The target is an HMA domain-containing protein from a Pseudomonadota bacterium: MRAVVIAISGMNNAAVARSVRSALELIRGVQDVEVRPQSAEAHVRFDPELVDDWQLCRAVQAVGCRGELRT

The starting binder is an antibody Fv, numbered sequentially along each chain: VH: EVQLVESGGGLVQPGGSLRLSCAASGFTINNYRMHWVRQAPGKGLEWVASINAVFGLTSYADSVKGRFTISADTSKNTAYLQMNSLRAEDTAVYYCARLRRGGGGGGGGGYPFDYWGQGTLVTVSS VL: DIQMTQSPSSLSASVGDRVTITCRASQSIDDYLAWYQQKPGKAPKLLIYSDTYLQSGVPSRFSGSRSGTDFTLTISSLQPEDFATYYCQQTDLTEFITFGQGTKVEIK

Here is the predicted structure of the unmutated complex.
């Protein structure tokens, strides 16, 4: 299991935050998601054999947000 | 069988401190969000604090920020609530509750408290 | 923050009556609402989650429904064991957990 933090821009209300959470939770290999609207980020724990961190950022982008991994 | 058992309640003077424990069995707290919810005598339920042990993320009600600290010890499968600078209005039964894990099902993740402990009474009185 | 306004604060009803309790959210929470039952001296017990789904072991006389931001818990035929206080809770995001103030159901 790996864990990452994704900085998210464009997550401006609860409905968008809910969409980001759902999009990440639906990815095969994602085990845990916590979206924090007040700090504009998502925390994701996932199986790196099933999904990579670029696919996580693409899922955020598909909701209409921009995601960037924090180091 | 899932169980949550609170302990550490008691009588304390204003300005004092207590540490509550929530011992979990039947599941691993490292995979869940754990919460403290309190209920003053004759009053309703008030959420106090949460911890996501997966990410080490915490949240607090405004009424307790800066005074209370939630933590977890995954090796003991136990959540804690450190309560400092206690006030009379903190007098309540304190419940530990587990947040149901969200699924990848329709409607996204509604996160109710599916299991509760029995509660532990904290009385803050001169 | 999302406020949950619950009504009535108390009610009295007879065994067999249909009882309704309402909870209004201050903004949209979709169907992310739970209902709890609490008997005196006991911890709350989950009845309904995601607005309409019954928790395992909960009698079918309990149901939930929604119109916009107005949520309703219905007990179709009140039983003596339903004598309790009921709380709604919004469950959308963990940073915004709030409960309604409760509805006490008393049997005549």
């Amino acid at each position: 299991m790996r864990a990452v933090v994704i900085a998210i821009s464009g997550m401006n209300n609860a409905a968008v935050a809910r969409s980001v959470r759902s999009a990440l939770e639906l990815i095969r290999g994602v085990q845990d998601v916590e979206v924090r609207p007040q700090s504009a980020e998502a925390h994701v724990r996932f199986d790196p054999e099933l999904v990579d961190d670029w696919q996580l950022c693409r899922a955020v982008q598909a909701v209409g947000c921009r995601g960037e991994l924090r180091t | 069988e899932v169980q949550l058992v609170e302990s550490g309640g008691g009588l304390v003077q204003p300005g004092g401190s207590l540490r509550l424990s929530c011992a979990a069995s039947g599941f691993t707290i490292n995979n869940y969000r754990m919460h403290w919810v309190r209920q003053a005598p004759g009053k309703g339920l008030e959420w106090v604090a949460s911890i996501n042990a997966v990410f080490g993320l915490t949240s607090y009600a405004d009424s307790v920020k800066g005074r209370f600290t939630i933590s977890a010890d995954t090796s003991k499968n136990t959540a804690y609530l450190q309560m400092n600078s206690l006030r009379a209005e903190d007098t309540a039964v304190y419940y530990c509750a587990r947040l149901r894990r969200g699924g990848g099902g329709g409607g996204g993740g509604g996160y109710p408290f599916d299991y509760w402990g029995q509660g532990t009474l904290v009385t803050v009185s001169s | 923050d999302i406020q949950m306004t619950q009504s009535p604060s108390s009610l009295s009803a007879s065994v067999g009556d249909r009882v309704t309790i309402t909870c209004r959210a201050s903004q949209s929470i979709d169907d992310y609402l739970a209902w709890y039952q609490q008997k005196p001296g006991k911890a709350p017990k989950l009845l309904i989650y995601s607005d309409t789904y019954l928790q395992s072991g909960v009698p079918s006389r309990f149901s939930g429904s929604r119109s916009g931001t107005d949520f309703t818990l219905t007990i179709s035929s009140l039983q003596p064991e339903d004598f309790a206080t009921y709380y709604c809770q919004q469950t959308d995001l963990t940073e915004f957990i709030t409960f309604g103030q409760g509805t006490k159901v008393e049997i005549k």

The site has two main parts. The heavy chain covers target strands carrying Gln31 to Glu34, Arg36 and His43 to Arg45, and reaches Glu25 on a helix. The light chain mainly meets Arg18 and Arg21 on that helix. All structures and outcomes here are computed predictions, untested by experiment. Each candidate is built from, and compared with, the best design so far.

## Candidate 1

Does heavy-chain S59P/G108K with light-chain D92E hurt or help predicted binding?

Result: It hurts greatly. Light-chain Asp92 originally forms a salt bridge with target Arg18 and a backbone hydrogen bond to Arg21. Heavy-chain Ser59 only grazes target Arg36, and Gly108 has no steady partner. The candidate yields no reliable pose. Longer glutamate might misplace the charge, or proline strain CDR-H2, but neither is tested alone.

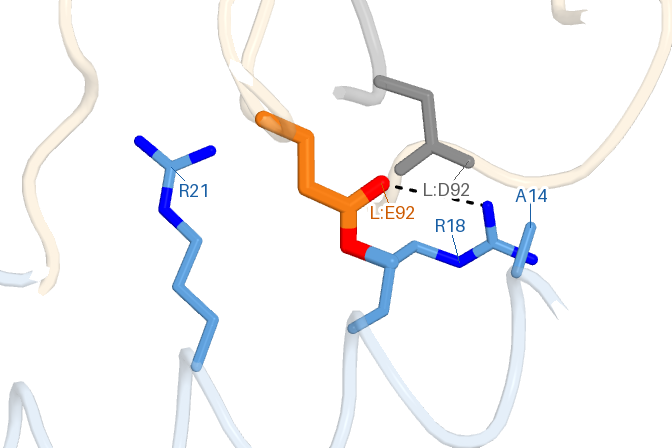
Light-chain D92E beside target Ala14, Arg18 and Arg21, with the old side chain gray, the new one orange and target residues blue. Here and below, any dashes link polar atoms that lie close in one sampled model; some don't hold up in repeat predictions, and the text doesn't count them.

## Candidate 2

How does heavy-chain L57Q rate in the prediction: helpful, harmful or neutral?

Result: Very harmful. Leu57 in CDR-H2 rests against target Glu34, Arg36 and His43, and with glutamine the complex cannot be modelled confidently. Although those neighbors are polar, their carbon-rich portions probably suit leucine better than an amide.

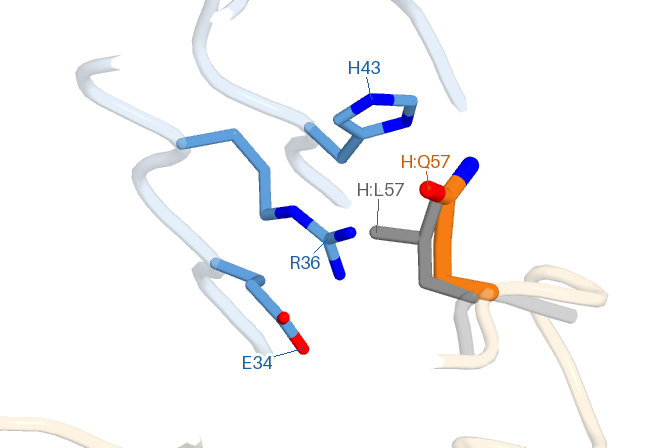
Heavy-chain L57Q laid onto the earlier pose, with target Glu34, Arg36 and His43.

## Candidate 3

Is heavy-chain T58S/G104P predicted to help or hurt?

Result: It hurts. Serine keeps the backbone hydrogen bond from Thr58 to target Arg36, and position 104 has no steady target contact either way. The contacts leave the decline unexplained, though proline may restrict the glycine-rich CDR-H3.

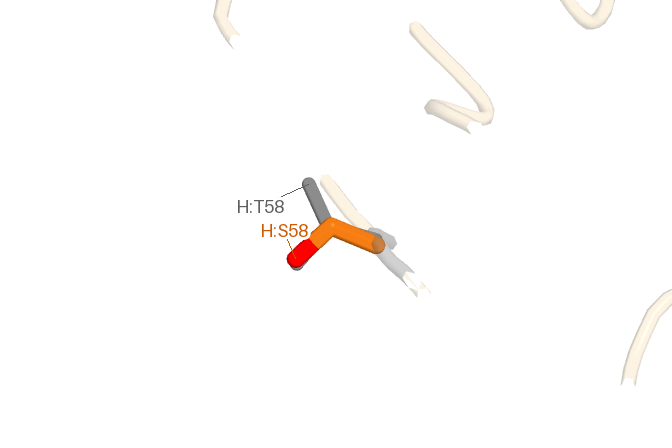
Heavy-chain T58S, with no target residue near enough to draw.

## Candidate 4

Is heavy-chain L99A expected to bind at least as well as the best design so far?

Result: Yes, and it surpasses it, so L99A is carried forward. Neither leucine nor alanine at this position, at the base of CDR-H3, steadily touches the target. The smaller side chain may help indirectly by letting the loop settle differently.

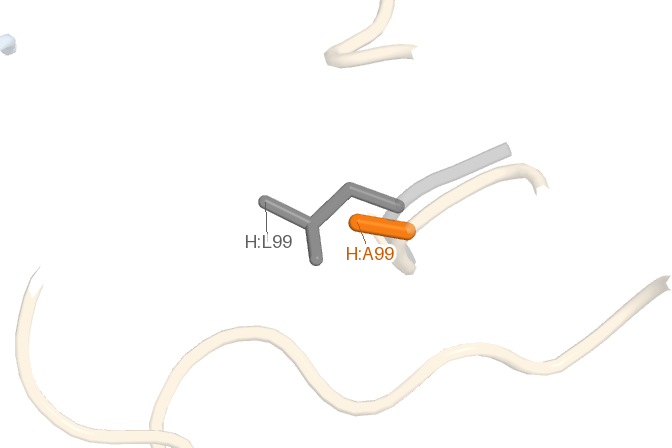
Heavy-chain L99A, with no target residue within drawing range.

## Candidate 5

Does heavy-chain F55Y/S59Y compromise predicted recognition of the target?

Result: Yes, severely. Phe55 lies across target Asp32 to Glu34 and His43 to Arg45. Tyrosine keeps most of that packing and adds hydrogen bonds to Asp32 and the strand backbone. Tyr59 trades serine's hydrogen bond to target Arg36 for one to Glu34.

Elsewhere on the heavy chain, Arg33 gains a salt bridge to target Asp32, but Arg101 loses its own, Val54 leaves Asp32, and Thr58 loses its bond to Arg36. The new polar contacts apparently cannot repay that disruption.

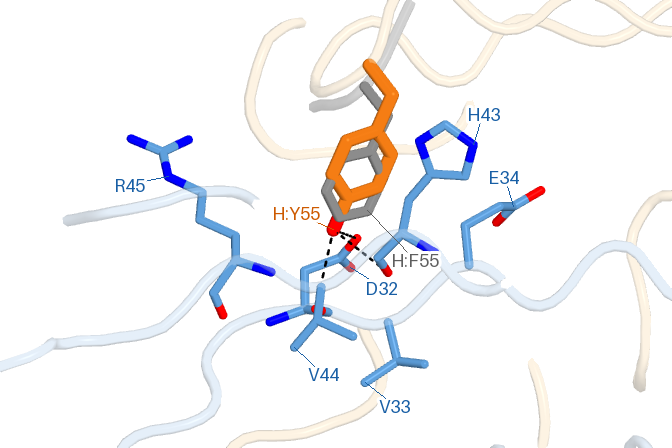
Heavy-chain F55Y among target Asp32, Val33, Glu34, His43, Val44 and Arg45.

## Candidate 6

Is heavy-chain R33H/F55V better, worse or tied in the prediction?

Result: Far worse. Heavy-chain Arg33 forms a salt bridge with target Glu34 and hydrogen-bonds to the Val33 backbone, while Phe55 spans both strands. No dependable pose remains after the substitutions. Histidine is shorter and mostly uncharged, and valine covers less surface than a ring, so either could be responsible.

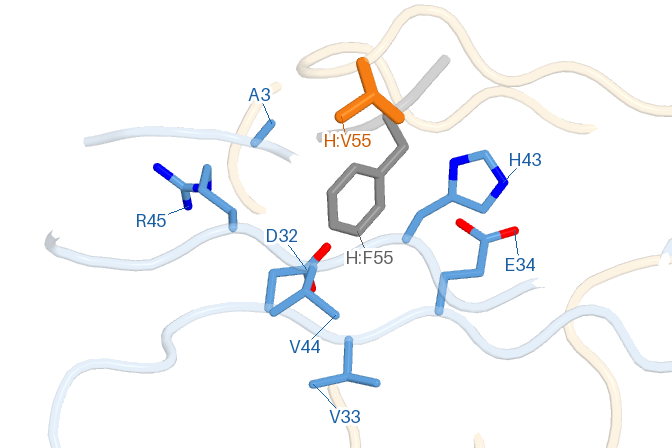
Heavy-chain F55V with target Ala3, Asp32 to Glu34 and His43 to Arg45.

## Candidate 7

Does heavy-chain V54I/L57I with light-chain E95G hurt or help modelled binding?

Result: It hurts greatly. Both isoleucines keep their predecessors' target partners: Asp32 and Arg45 for position 54, and Glu34, Arg36 and His43 for position 57. Glycine, however, loses light-chain Glu95's salt bridge to target Arg36 and its packing there and on Gln38. Heavy-chain Thr58 also loses its bond to Arg36. A looser hold on that arginine is a plausible cause, although the isoleucines may also fit less well.

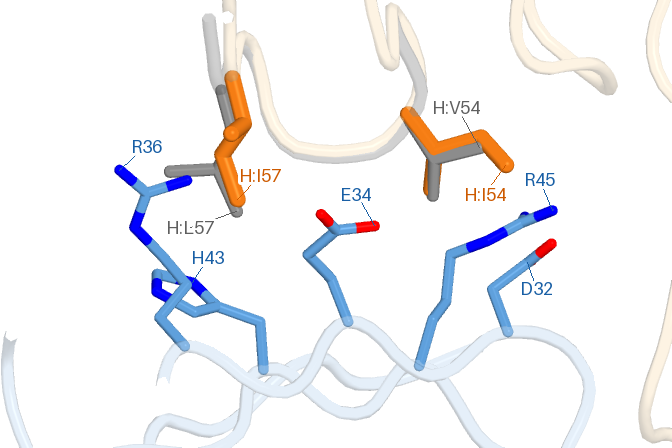
Heavy-chain V54I/L57I with target Asp32, Glu34, Arg36, His43 and Arg45.

## Candidate 8

Does the prediction rate heavy-chain N30S/G103A with light-chain D51T as helpful, harmful or neutral?

Result: Helpful, and all three substitutions are kept. Heavy-chain Gly103 only brushes target Glu25, and alanine has no steady contact. The other two positions lack one before and after, so the contacts do not account for the gain.

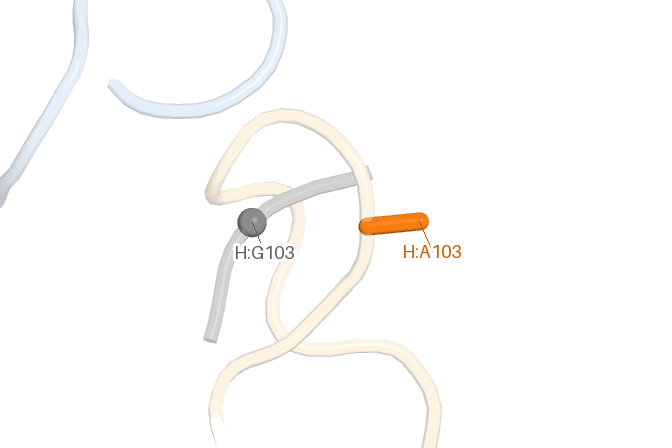
Heavy-chain G103A, with the old binder laid onto the new pose and no target residue close enough to draw.

## Candidate 9

Is light-chain Y53R expected to help or hurt?

Result: Neither. It performs about the same and is not adopted. Neither tyrosine nor arginine at this CDR-L2 position engages the target steadily, which probably explains why the added charge matters little.

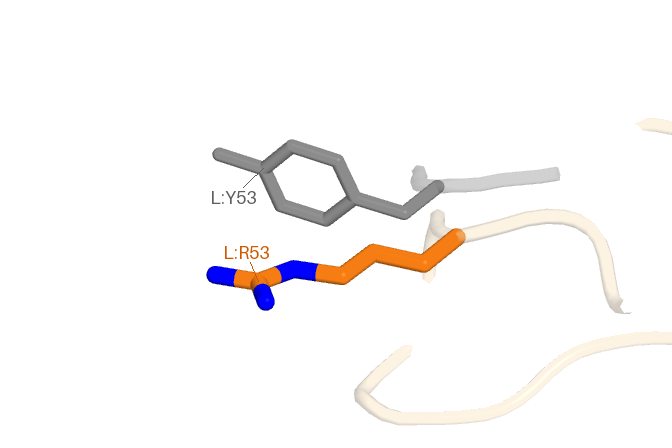
Light-chain Y53R, with no target residue near enough to show.

## Candidate 10

Does heavy-chain N52D/G105R/G107L at least match the best design so far in predicted binding?

Result: No, it falls far short. Asn52 hydrogen-bonds to target Glu34, Gly107 bonds through its backbone to Glu25, and Gly105 skims Glu25 and Gln31. The candidate cannot be placed with confidence. Aspartate may repel Glu34, and bulky replacements for the glycines may crowd the helix.

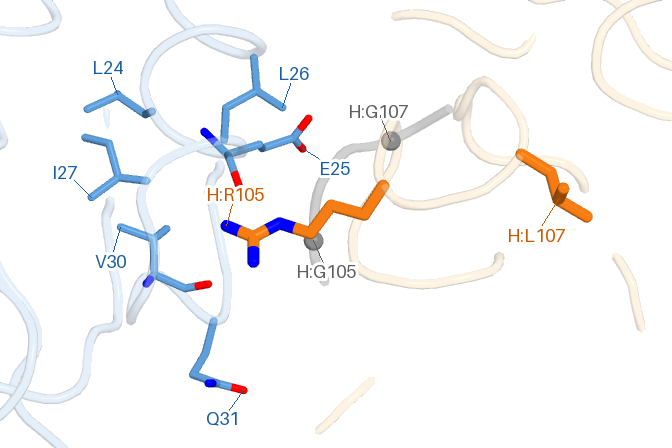
Heavy-chain G105R/G107L laid onto the earlier pose, with target Leu24 to Ile27, Val30 and Gln31.

## Candidate 11

Is recognition predicted to suffer with heavy-chain F55P/G104A and light-chain S28G?

Result: Yes, badly. The pose shifts, and heavy-chain Pro55 reaches only target Ala3 and His43 in place of phenylalanine's broad footprint. Heavy-chain position 104 goes from grazing target Glu25 and Val30 to grazing Arg28 and Gly29. Light-chain Gly28 keeps serine's backbone bond to target Arg18.

Polar contacts rearrange around target Arg45, while target Asp32 loses heavy-chain Val54 and Arg101 and pairs with Arg33 instead. Removing the ring is the likeliest cause, though it is not isolated.

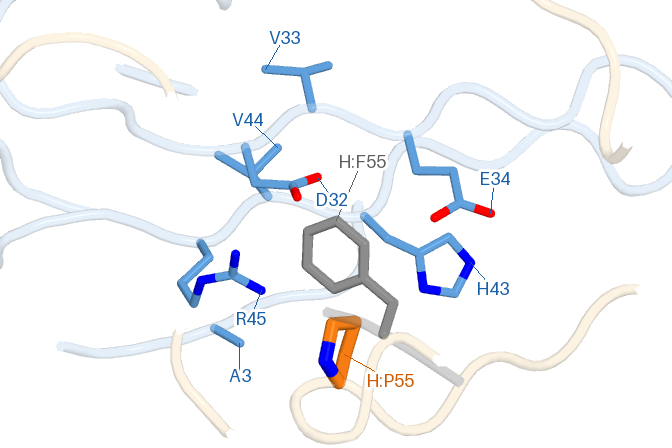
Heavy-chain F55P with target Ala3, Asp32 to Glu34 and His43 to Arg45.

## Candidate 12

Which predicted tag fits heavy-chain L57D/G105N with light-chain E95W: better, worse or tie?

Result: Worse, by a wide margin. Beforehand, heavy-chain Leu57 rests on target Glu34, Arg36 and His43, and Gly105 skims Glu25 and Gln31. Light-chain Glu95 lies against target Pro37 and Gln38, bonding to the latter's backbone. Afterwards no credible pose emerges. Aspartate puts a negative charge beside Glu34, and tryptophan may be too bulky for its spot.

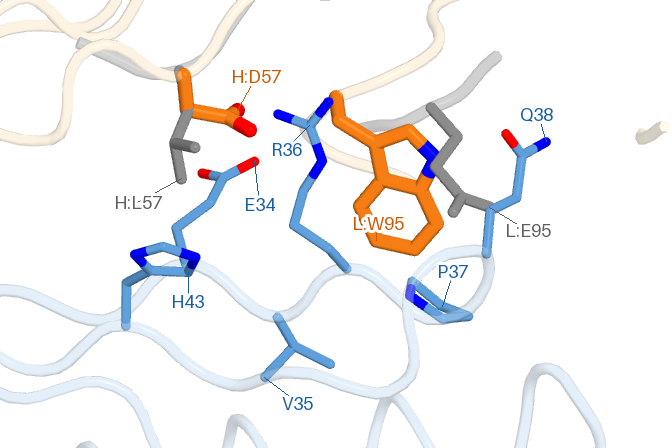
Light-chain E95W and heavy-chain L57D laid onto the earlier pose, with target Glu34 to Gln38 and His43.

## Candidate 13

Does heavy-chain N31L hurt or help predicted binding?

Result: It hurts. Asn31 in CDR-H1 hydrogen-bonds to target Arg45, which leucine's side chain cannot do. Heavy-chain Val54 also slips off Arg45, and new packing between light-chain Phe96 and target Ala14 does not compensate. This suggests that Arg45 favors a polar partner here.

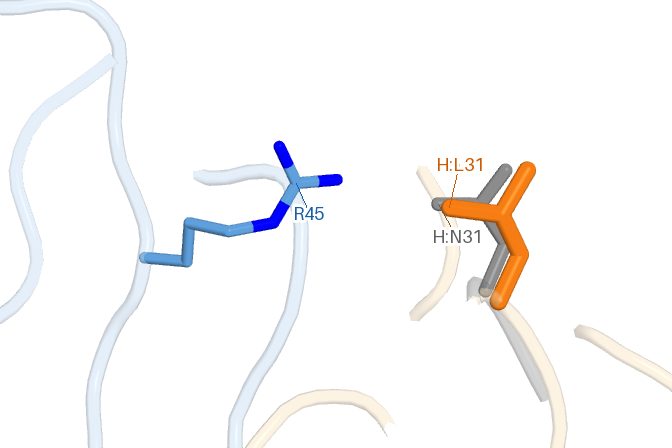
Heavy-chain N31L and target Arg45.

## Candidate 14

How does light-chain D30R/D92T/T94P rate in the prediction: helpful, harmful or neutral?

Result: Harmful. Asp30 packs against target Arg18, whereas arginine finds no steady partner. Thr92 keeps aspartate's packing and backbone bond but loses its salt bridges to target Arg18 and Arg21. Pro94 gives up threonine's hydrogen bond to target Glu34.

Light-chain Leu93 gains contact with target Ala17, but the hydrogen bonds from light-chain Tyr32 to Arg21 and heavy-chain Asn31 to Arg45 disappear. Removing negative charge opposite an arginine-rich helix probably contributes to the decline.

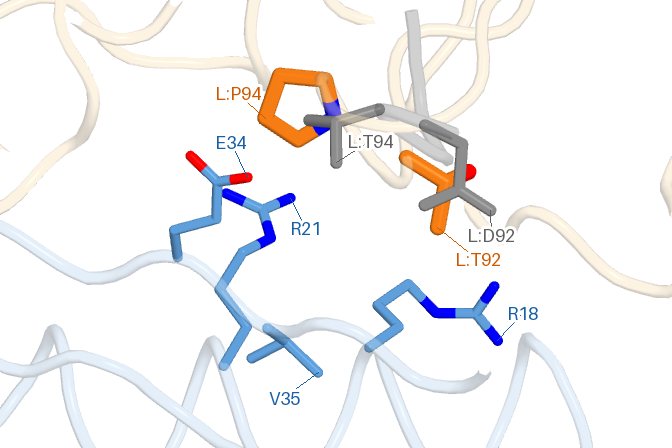
Light-chain D92T/T94P with target Arg18, Arg21, Glu34 and Val35.

## Candidate 15

Is light-chain T52S/L93D predicted to help or hurt?

Result: It helps, and both substitutions are kept. Position 52 has no steady target contact either way, and Asp93 gives up leucine's packing on target Ala14. Light-chain Tyr32, Thr94 and Glu95 also lose hydrogen bonds to target Arg21, Glu34 and Gln38, respectively. These losses do not explain the gain, though extra negative charge near the target's arginines might.

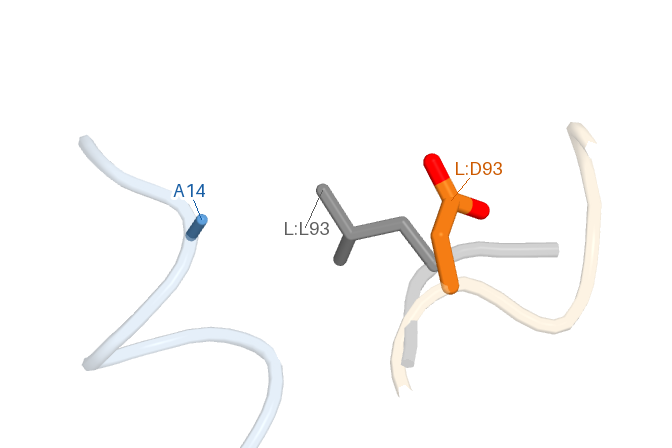
Light-chain L93D and target Ala14.

## What the predictions favor

The best design overall carries heavy-chain N30S/L99A/G103A and light-chain D51T/T52S/L93D: VH: EVQLVESGGGLVQPGGSLRLSCAASGFTISNYRMHWVRQAPGKGLEWVASINAVFGLTSYADSVKGRFTISADTSKNTAYLQMNSLRAEDTAVYYCARARRGAGGGGGGGYPFDYWGQGTLVTVSS VL: DIQMTQSPSSLSASVGDRVTITCRASQSIDDYLAWYQQKPGKAPKLLIYSTSYLQSGVPSRFSGSRSGTDFTLTISSLQPEDFATYYCQQTDDTEFITFGQGTKVEIK

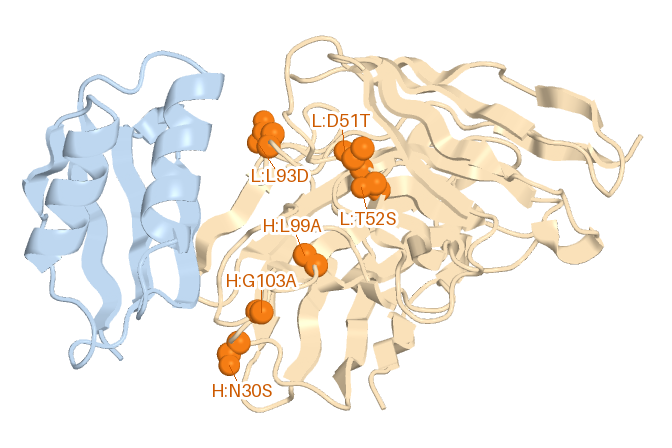
The final complex, with the target pale blue, the binder pale orange and side chains that differ from the start as orange spheres.

This design is predicted to bind far better than the start, with a confidently modelled interface. None of its substituted residues steadily touches the target, so the gains appear indirect.

On the target's strands, the predictions favor heavy-chain Phe55 as a broad nonpolar ring, flanked by Val54 and Leu57. Around them sit positive heavy-chain Arg33 and Arg101 for target Glu34 and Asp32, and neutral amides at Asn31 and Asn52 for Arg45 and Glu34. Target Arg36 takes a backbone bond from heavy-chain Thr58 and a salt bridge from light-chain Glu95.

On the helix, they favor acidic light-chain Asp30 and Asp92 facing target Arg18 and Arg21, light-chain Tyr32 packed against Arg18, and heavy-chain Tyr111 hydrogen-bonded to Glu25.

The clearest things to avoid are glutamine at heavy-chain 57 and leucine at heavy-chain 31, each tested alone. Combined substitutions also caution against replacing heavy-chain Phe55, removing the charged partners, or adding bulk to the CDR-H3 glycines beside target Glu25. The predictions favor preserving this core and varying the residues around it.